The target is the Rieske iron-sulfur subunit of a Streptosporangiaceae cytochrome bc1 complex, possibly just one domain of it. The site spans short strands and adjoining loops near its C-terminal end.

Target sequence: MLTRRALITRVGAAGAGSVVFLWPSAAEAESEAAGPVLASTKGIPVGGGKIVKGKYVITQPKKGLYKCFSAKCTHQGCTVASVSGGAINCPCHGSKFSATTGRVLNGPAKRPLAQKRIKVAKGKIRLA

The binder is an antibody Fv, starting from: VH: EVKLVESGGGLVKPGGSLKLSCTASGIDINEKIMSWVRQIPEKRLEWVASIITEELTYYPDSVKGRFTISRDNVRNILYLQMSSLRSEDTALYYCARLFTESYWGQGTLVTVSS VL: DIVMTQAAFSNPVTLGTSASISCRSTKSLQDSNGFHSLYWYLQKPGQSPQLLIYQATNRASGVPDRFSSSGSGTDFTLRISRVEAEDVGVYYCAQDLHYPLTFGGGTKLEIK

Predicted starting complex, target first:
């Protein structure tokens, strides 16, 4: 069922006028919700990282500092496989990217990984 | 052609200091992983330092606090500052890019002896 | 620290036959995605090391296909089919999964 606020007929007999009861709409949920939880901080060792859903790599290059990047290697689109030694490692042709900045450390890739904004709170890491 | 040329090795007394240089050509070392690896002739290789970024460096416990890796990105030179040298630091020291873009210099010999 | 162990010498081989070189680690080299952070280097006489294999199974640029590598967890093997005289040297395994970075002690390939 389409849940678009404006044009969806609210078939409700419950004494609430459409004006009085603001639908807890996608807009209200969107404005209050942080993005989805990507990972727990406990799952990410210092100097390490975690690949999430094949789409994101989250790193902890220094204790308490967390970063997130696209997991898509910029050489030929492989998913990065690991985080070690301050680097995010692509398995296909051996490209390495900074776990701190996403910049290329070792080719053959030539462009950085896209950095993603995150929030870290109460042991959870979320897209921002 | 990538070329890494080490220099600055020599004889030094225990407790002394030495600064190794590695001049790179054919590759810009700025923002690259650069490493120092040492080898006692015909013996095992030992990693002794890596620089990932100017703010992120790594060392094994055997040299931590005594060795410092750094670089001059304008002149394209990698450094290894060694202090409080010990006899077990005697080795051939390679400047290297490890792993998939692997290039090694020919090494510079450091001898720590009284 | 992850210790990498190799025998100091291979069994001597006849030119044109196969050789195998083993490497063992004290901890698994497998990452969270099933890939192994294992590398093989060759140091020919009088030369500095050169990379042969990265991430356990991938040949570095310019390395002939007679070099191959297999293994998982803690046990890895470099295989050289049709050994040539230019293959003489010391073969080192290495890992970068965990600091400190560590190399095996090296295995010298000998020709009969």
């Amino acid at each position: 069922m389409l849940t678009r606020r404006a044009l969806i007929t609210r078939v409700g007999a419950a004494g609430a006028g459409s004006v009085v009861f603001l639908w807890p709409s996608a807009a209200e949920a969107e404005s209050e919700a942080a993005g989805p939880v990507l990972a727990s901080t406990k799952g990410i060792p210092v100097g390490g990282g975690k690949i999430v859903k094949g789409k994101y790599v989250i790193t902890q290059p220094k204790k308490g500092l967390y970063k997130c990047f696209s997991a898509k290697c910029t050489h030929q689109g492989c998913t990065v496989a690991s985080v070690s030694g301050g680097a995010i490692n692509c398995p296909c042709h051996g490209s390495k990217f900074s776990a701190t900045t996403g910049r290329v450390l070792n080719g053959p890739a030539k462009r950085p990984l896209a950095q993603k904004r995150i929030k870290v709170a109460k042991g959870k890491i979320r897209l921002a | 052609e990538v070329k890494l040329v080490e220099s600055g090795g020599g004889l030094v007394k225990p407790g002394g200091s030495l600064k190794l240089s590695c001049t790179a050509s054919g590759i810009d070392i700025n923002e690259k992983i650069m490493s120092w690896v040492r080898q006692i002739p015909e013996k095992r290789l030992e990693w002794v330092a890596s620089i990932i970024t100017e703010e992120l460096t790594y060392y094994p416990d055997s040299v931590k606090g005594r060795f410092t890796i750094s670089r001059d990105n304008v002149r394209n030179i990698l450094y290894l500052q060694m202090s409080s040298l010990r006899s077990e630091d005697t080795a051939l020291y390679y400047c290297a890019r490890l792993f998939t873009e692997s290039y090694w210099g020919q090494g510079t010999l450091v001898t720590v002896s009284s | 620290d992850i210790v990498m162990t190799q025998a100091a010498f291979s069994n001597p081989v006849t030119l044109g036959t196969s050789a195998s070189i083993s490497c063992r680690s004290t901890k698994s080299l497998q990452d969270s995605n099933g890939f192994h952070s294992l590398y093989w280097y060759l140091q020919k006489p009088g030369q500095s090391p050169q990379l042969l294999i990265y991430q356990a199974t991938n040949r570095a640029s310019g390395v002939p296909d007679r070099f191959s590598s297999s293994g998982s967890g803690t046990d890895f093997t470099l295989r050289i089919s049709r050994v040539e005289a230019e293959d003489v040297g010391v073969y080192y395994c290495a890992q970068d999964l965990h600091y400190p970075l560590t190399f095996g002690g090296g295995t010298k390939l000998e020709i009969k």

Binder residues are marked HC (heavy chain) or LC (light chain), and unmarked residues are the target's. Numbering is sequential along each chain. All structures and binding effects here are computed, and none has been tested by experiment.

Trial 1: What does HC K32Y, in CDR-H1, do to the starting design?

Prediction: Affinity falls. The lysine only grazes L105, and the tyrosine variant cannot be placed on the target reliably, so the cause is uncertain. The starting design remains the current lead.

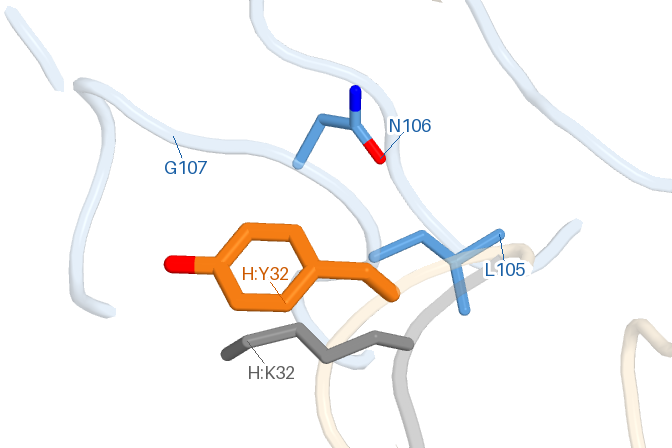
HC K32Y laid onto the earlier pose near L105, N106 and G107, with the old side chain gray, the new one orange and target residues blue. Throughout, dashed lines are the polar contacts of just the one model drawn; the text counts only contacts that most of the models share.

Trial 2: How does LC D31Y, in CDR-L1, fare?

Prediction: Affinity rises sharply, and this becomes the current lead. The aspartate merely brushes A81 and S82, whereas the tyrosine rests against A81 and P91. An aromatic ring probably suits these small nonpolar surfaces better than a charge does. Elsewhere, some contacts with G94 and K96 go, while HC I33 gains a backbone hydrogen bond with L105.

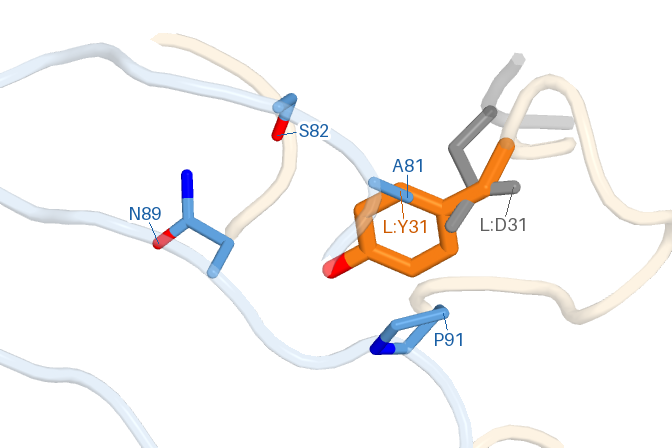
LC D31Y near A81, S82, N89 and P91, with the old binder laid onto the new pose.

Trial 3: What follows from HC I33L, in CDR-H1?

Prediction: Affinity falls, so the change is dropped. Isoleucine lies against L105 and shares a backbone hydrogen bond with it, but leucine only skims K96, L105 and N106. Two other hydrogen bonds to N106 also disappear. The residues are equally large and similarly hydrophobic, which suggests that shape matters here.

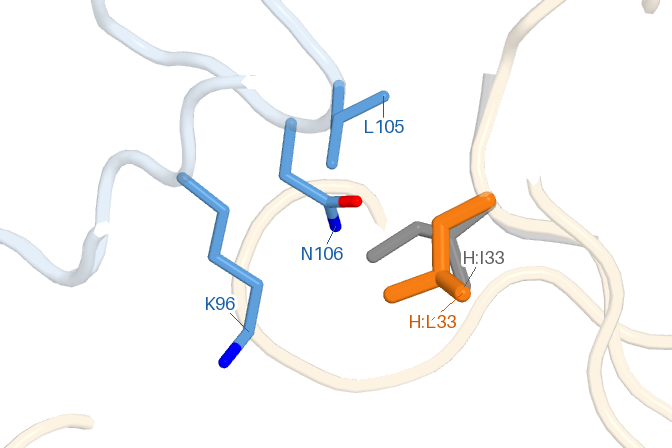
HC I33L beside K96, L105 and N106.

Trial 4: What happens with HC T100Y, in CDR-H3?

Prediction: Affinity rises, and the current lead now carries this change too. Threonine touches G94 and hydrogen-bonds to N106 and the G107 backbone. Tyrosine trades these for packing on G107 and P108, while the HC E101 backbone gains a bond to N106. Glycine and proline plausibly offer a good resting surface for a flat ring.

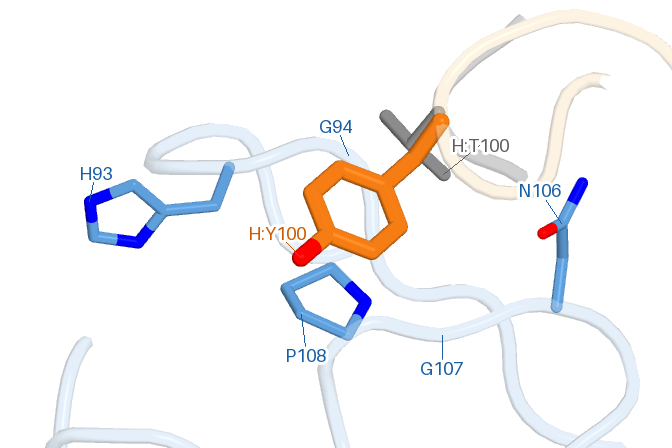
HC T100Y among H93, G94, N106, G107 and P108.

Trial 5: And with HC Y100Q at the same position?

Prediction: There is a steep fall in affinity, and the tyrosine stays. Glutamine leaves G107 and P108 to touch G94 and hydrogen-bond to its backbone. The HC E101 backbone bond to N106 is lost as well. The new polar contact apparently cannot replace the ring's packing.

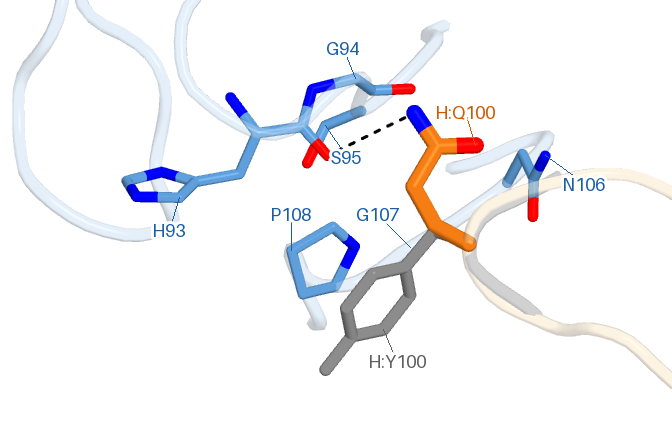
HC Y100Q with H93, G94, S95, N106, G107 and P108.

Trial 6: How does HC R97K, in CDR-H3, compare with the current lead?

Prediction: Affinity falls sharply, and arginine is kept. Arginine hydrogen-bonds to the L105 backbone, while lysine bonds to N106. Despite some new contacts, the backbones of HC L98 and HC E101 lose their bonds to N106, and HC Y100 leaves G107. Positive charge alone seems insufficient to hold this loop's arrangement.

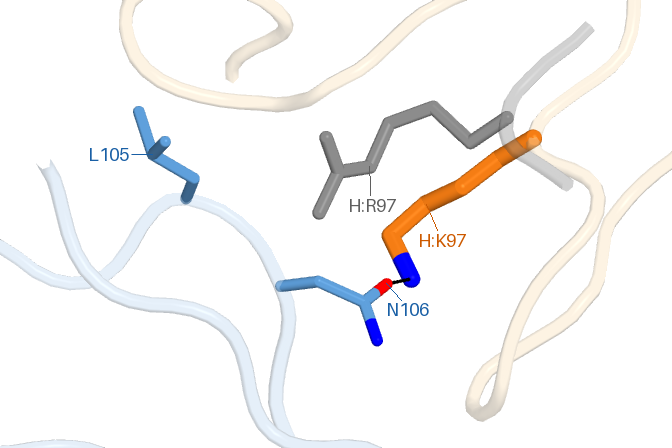
HC R97K next to L105 and N106.

Trial 7: What is the effect of LC F35Y, in CDR-L1?

Prediction: Affinity is about the same, and the current lead stands. Both rings sit against P91 and C92, and the added hydroxyl finds no hydrogen-bond partner on the target.

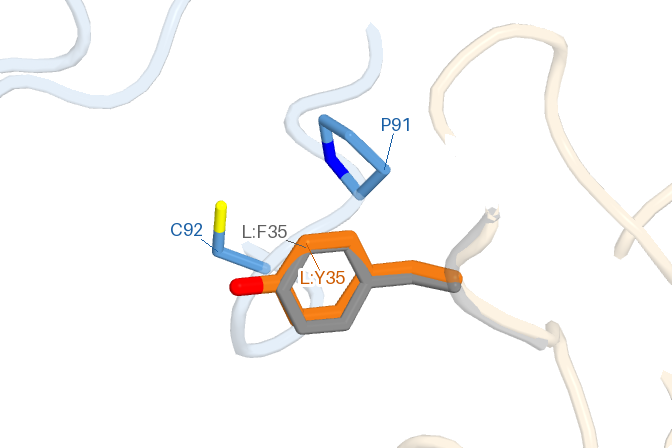
LC F35Y beside P91 and C92.

Trial 8: What about LC S32A, in the same loop?

Prediction: Affinity hardly moves, so serine stays. It has only a glancing contact with A81, and alanine has no consistent contact. The hydroxyl seems to contribute little.

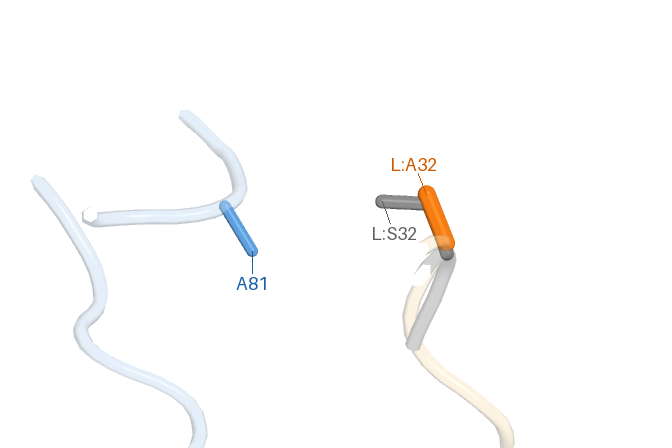
LC S32A near A81.

Trial 9: What does HC Y100I do in CDR-H3?

Prediction: The change brings a large fall in affinity and is discarded. Isoleucine still reaches P108 but misses G107, and three hydrogen bonds from the binder's backbone to L105 and N106 vanish. Alongside the threonine and glutamine results, this suggests that the position needs a broad ring rather than just a hydrophobic group.

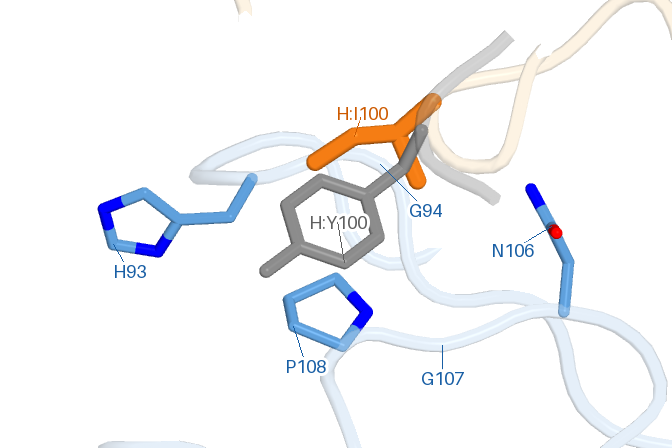
HC Y100I with H93, G94, N106, G107 and P108.

Trial 10: How does HC I33W fare in CDR-H1?

Prediction: Affinity falls a long way, and isoleucine remains. Tryptophan leans on K96, giving up both the packing and the backbone bond with L105. New CDR-H2 contacts with G86 and L105 do not compensate. As with leucine, the likely problem is a poorer fit against L105.

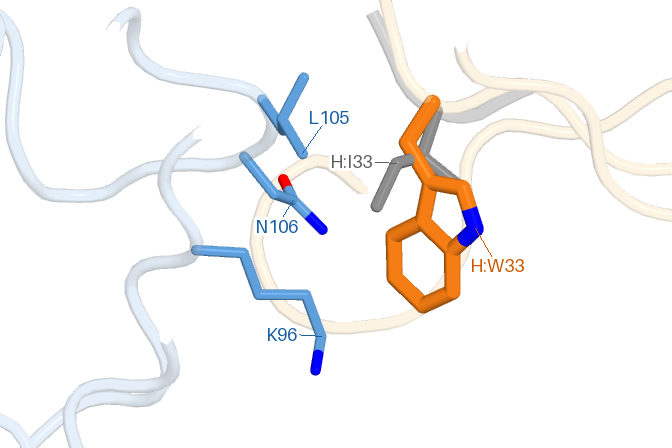
HC I33W beside K96, L105 and N106.

Trial 11: What comes of LC S32L, in CDR-L1?

Prediction: Affinity is essentially unchanged, as is the current lead. Serine's faint contact with A81 gives way to no lasting contact, so the extra hydrophobic bulk appears to go unused.

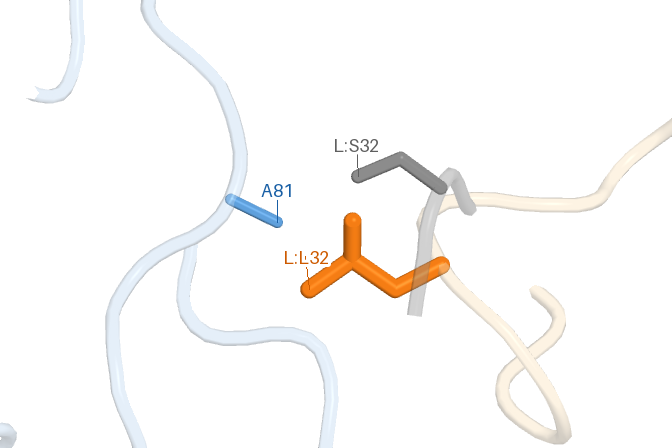
LC S32L near A81.

Trial 12: And of LC S32W?

Prediction: Affinity falls, and the change is set aside. Tryptophan packs against A81 and hydrogen-bonds to its backbone, where serine scarcely reaches. These added contacts do not explain the loss. With alanine and leucine tolerated, the much larger ring may be awkward to accommodate.

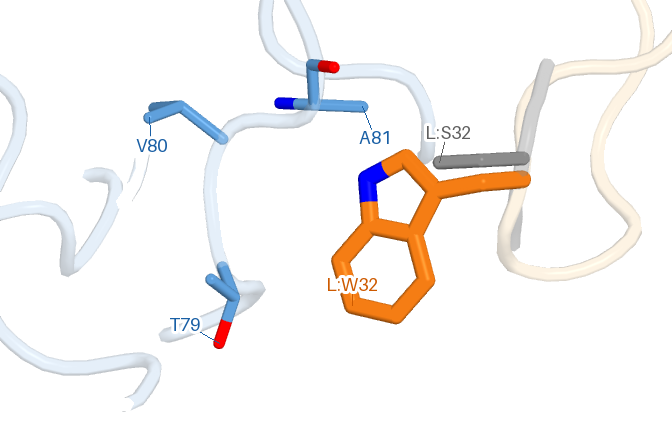
LC S32W near T79, V80 and A81.

Trial 13: What happens with HC L56R, in CDR-H2?

Prediction: This change lowers affinity, so leucine stays. Leucine lightly brushes G85 and G86, while arginine lies against P61 and G86 and bonds to the P61 backbone. The contacts give no clear reason, though a positive charge near K62 could be unfavorable.

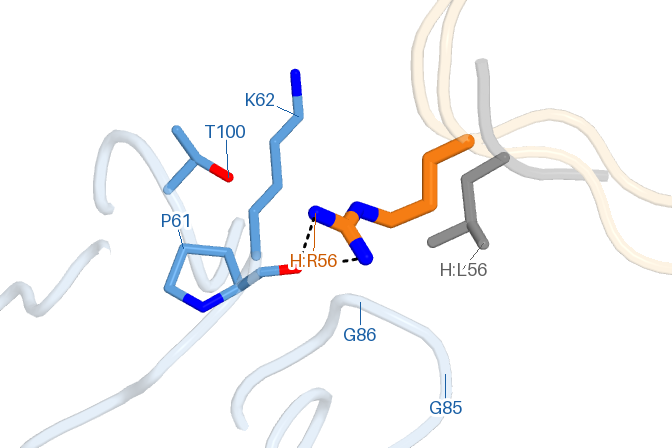
HC L56R with target residues P61, K62, G85, G86 and T100.

Trial 14: How does LC D96T, in CDR-L3, compare?

Prediction: Affinity rises, and the change joins the current lead. Aspartate forms a salt bridge with K96, which threonine only grazes, but HC F99 now packs against K96 and N106. The salt bridge may be worth less than the cost of stripping water from its charges, and a neutral neighbor may let the phenylalanine settle onto the lysine's hydrocarbon stem.

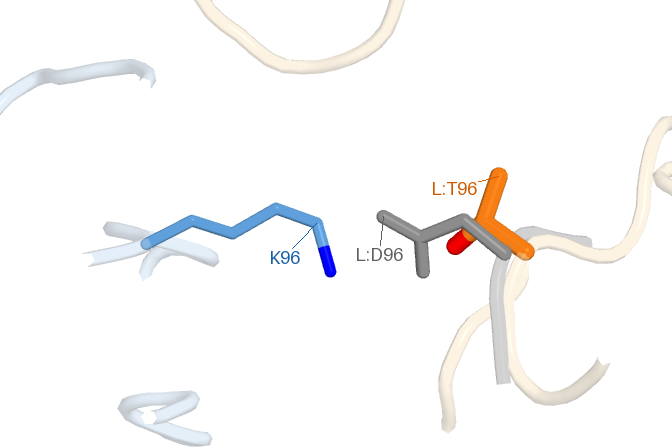
LC D96T beside target K96.

Trial 15: What does HC R97V do in CDR-H3?

Prediction: Affinity falls, and arginine is retained. Valine cannot make the side-chain hydrogen bond to the L105 backbone and hardly reaches N106. HC I33 loses its bond with L105 too. Both replacements here give up arginine's link to L105, pointing to a need for its reach and bonding geometry.

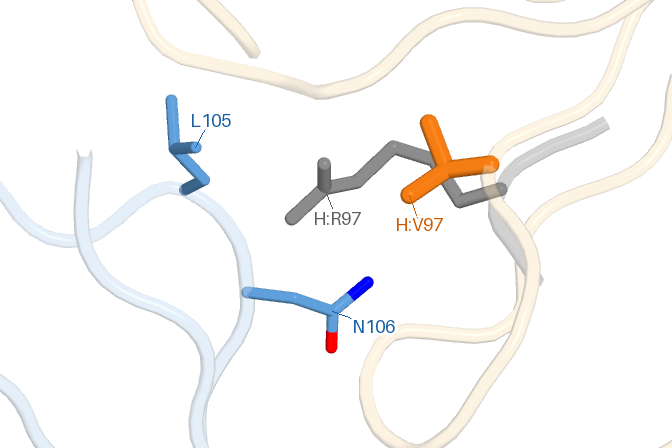
HC R97V next to L105 and N106.

The best design overall combines LC D31Y, HC T100Y and LC D96T. Its predicted affinity is far above that of the start, and its interface is modeled with confidence.

Final sequence: VH: EVKLVESGGGLVKPGGSLKLSCTASGIDINEKIMSWVRQIPEKRLEWVASIITEELTYYPDSVKGRFTISRDNVRNILYLQMSSLRSEDTALYYCARLFYESYWGQGTLVTVSS VL: DIVMTQAAFSNPVTLGTSASISCRSTKSLQYSNGFHSLYWYLQKPGQSPQLLIYQATNRASGVPDRFSSSGSGTDFTLRISRVEAEDVGVYYCAQTLHYPLTFGGGTKLEIK

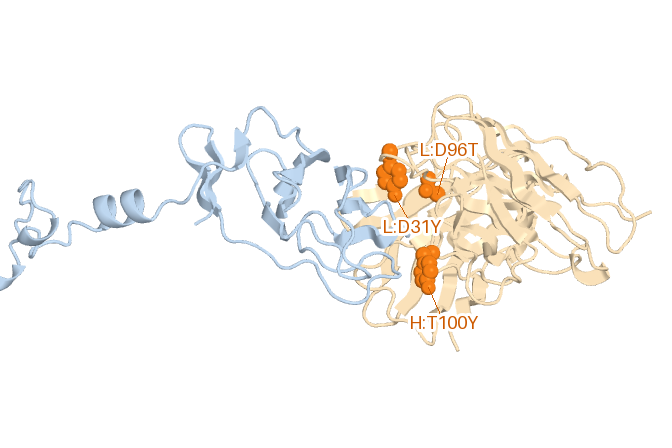
The whole final complex, with the target pale blue, the binder pale orange and the changed side chains as orange spheres.

What does this target want from a binder?

The predictions favor aromatic rings on two proline-containing patches. LC Y31 covers P91 and, in the final model, hydrogen-bonds to the C90 backbone. Beside it, LC position 35 takes phenylalanine or tyrosine. HC Y100 covers G107 and P108.

Between the patches, the predictions favor HC I33 for its fit against L105 and HC R97 for its bond to that residue's backbone, with the CDR-H3 backbone bonding to N106. Near K96, they prefer neutral threonine to aspartate at LC position 96, accompanied by HC F99 packing. HC E31 keeps its salt bridge with R103, though no trial tests its value.

The changes to avoid, by these predictions, are non-aromatic replacements for HC Y100, swaps of HC I33 or HC R97, and large side chains at the fringe such as LC W32, HC R56 and, less certainly, HC Y32. Extra contacts alone do not ensure higher predicted affinity.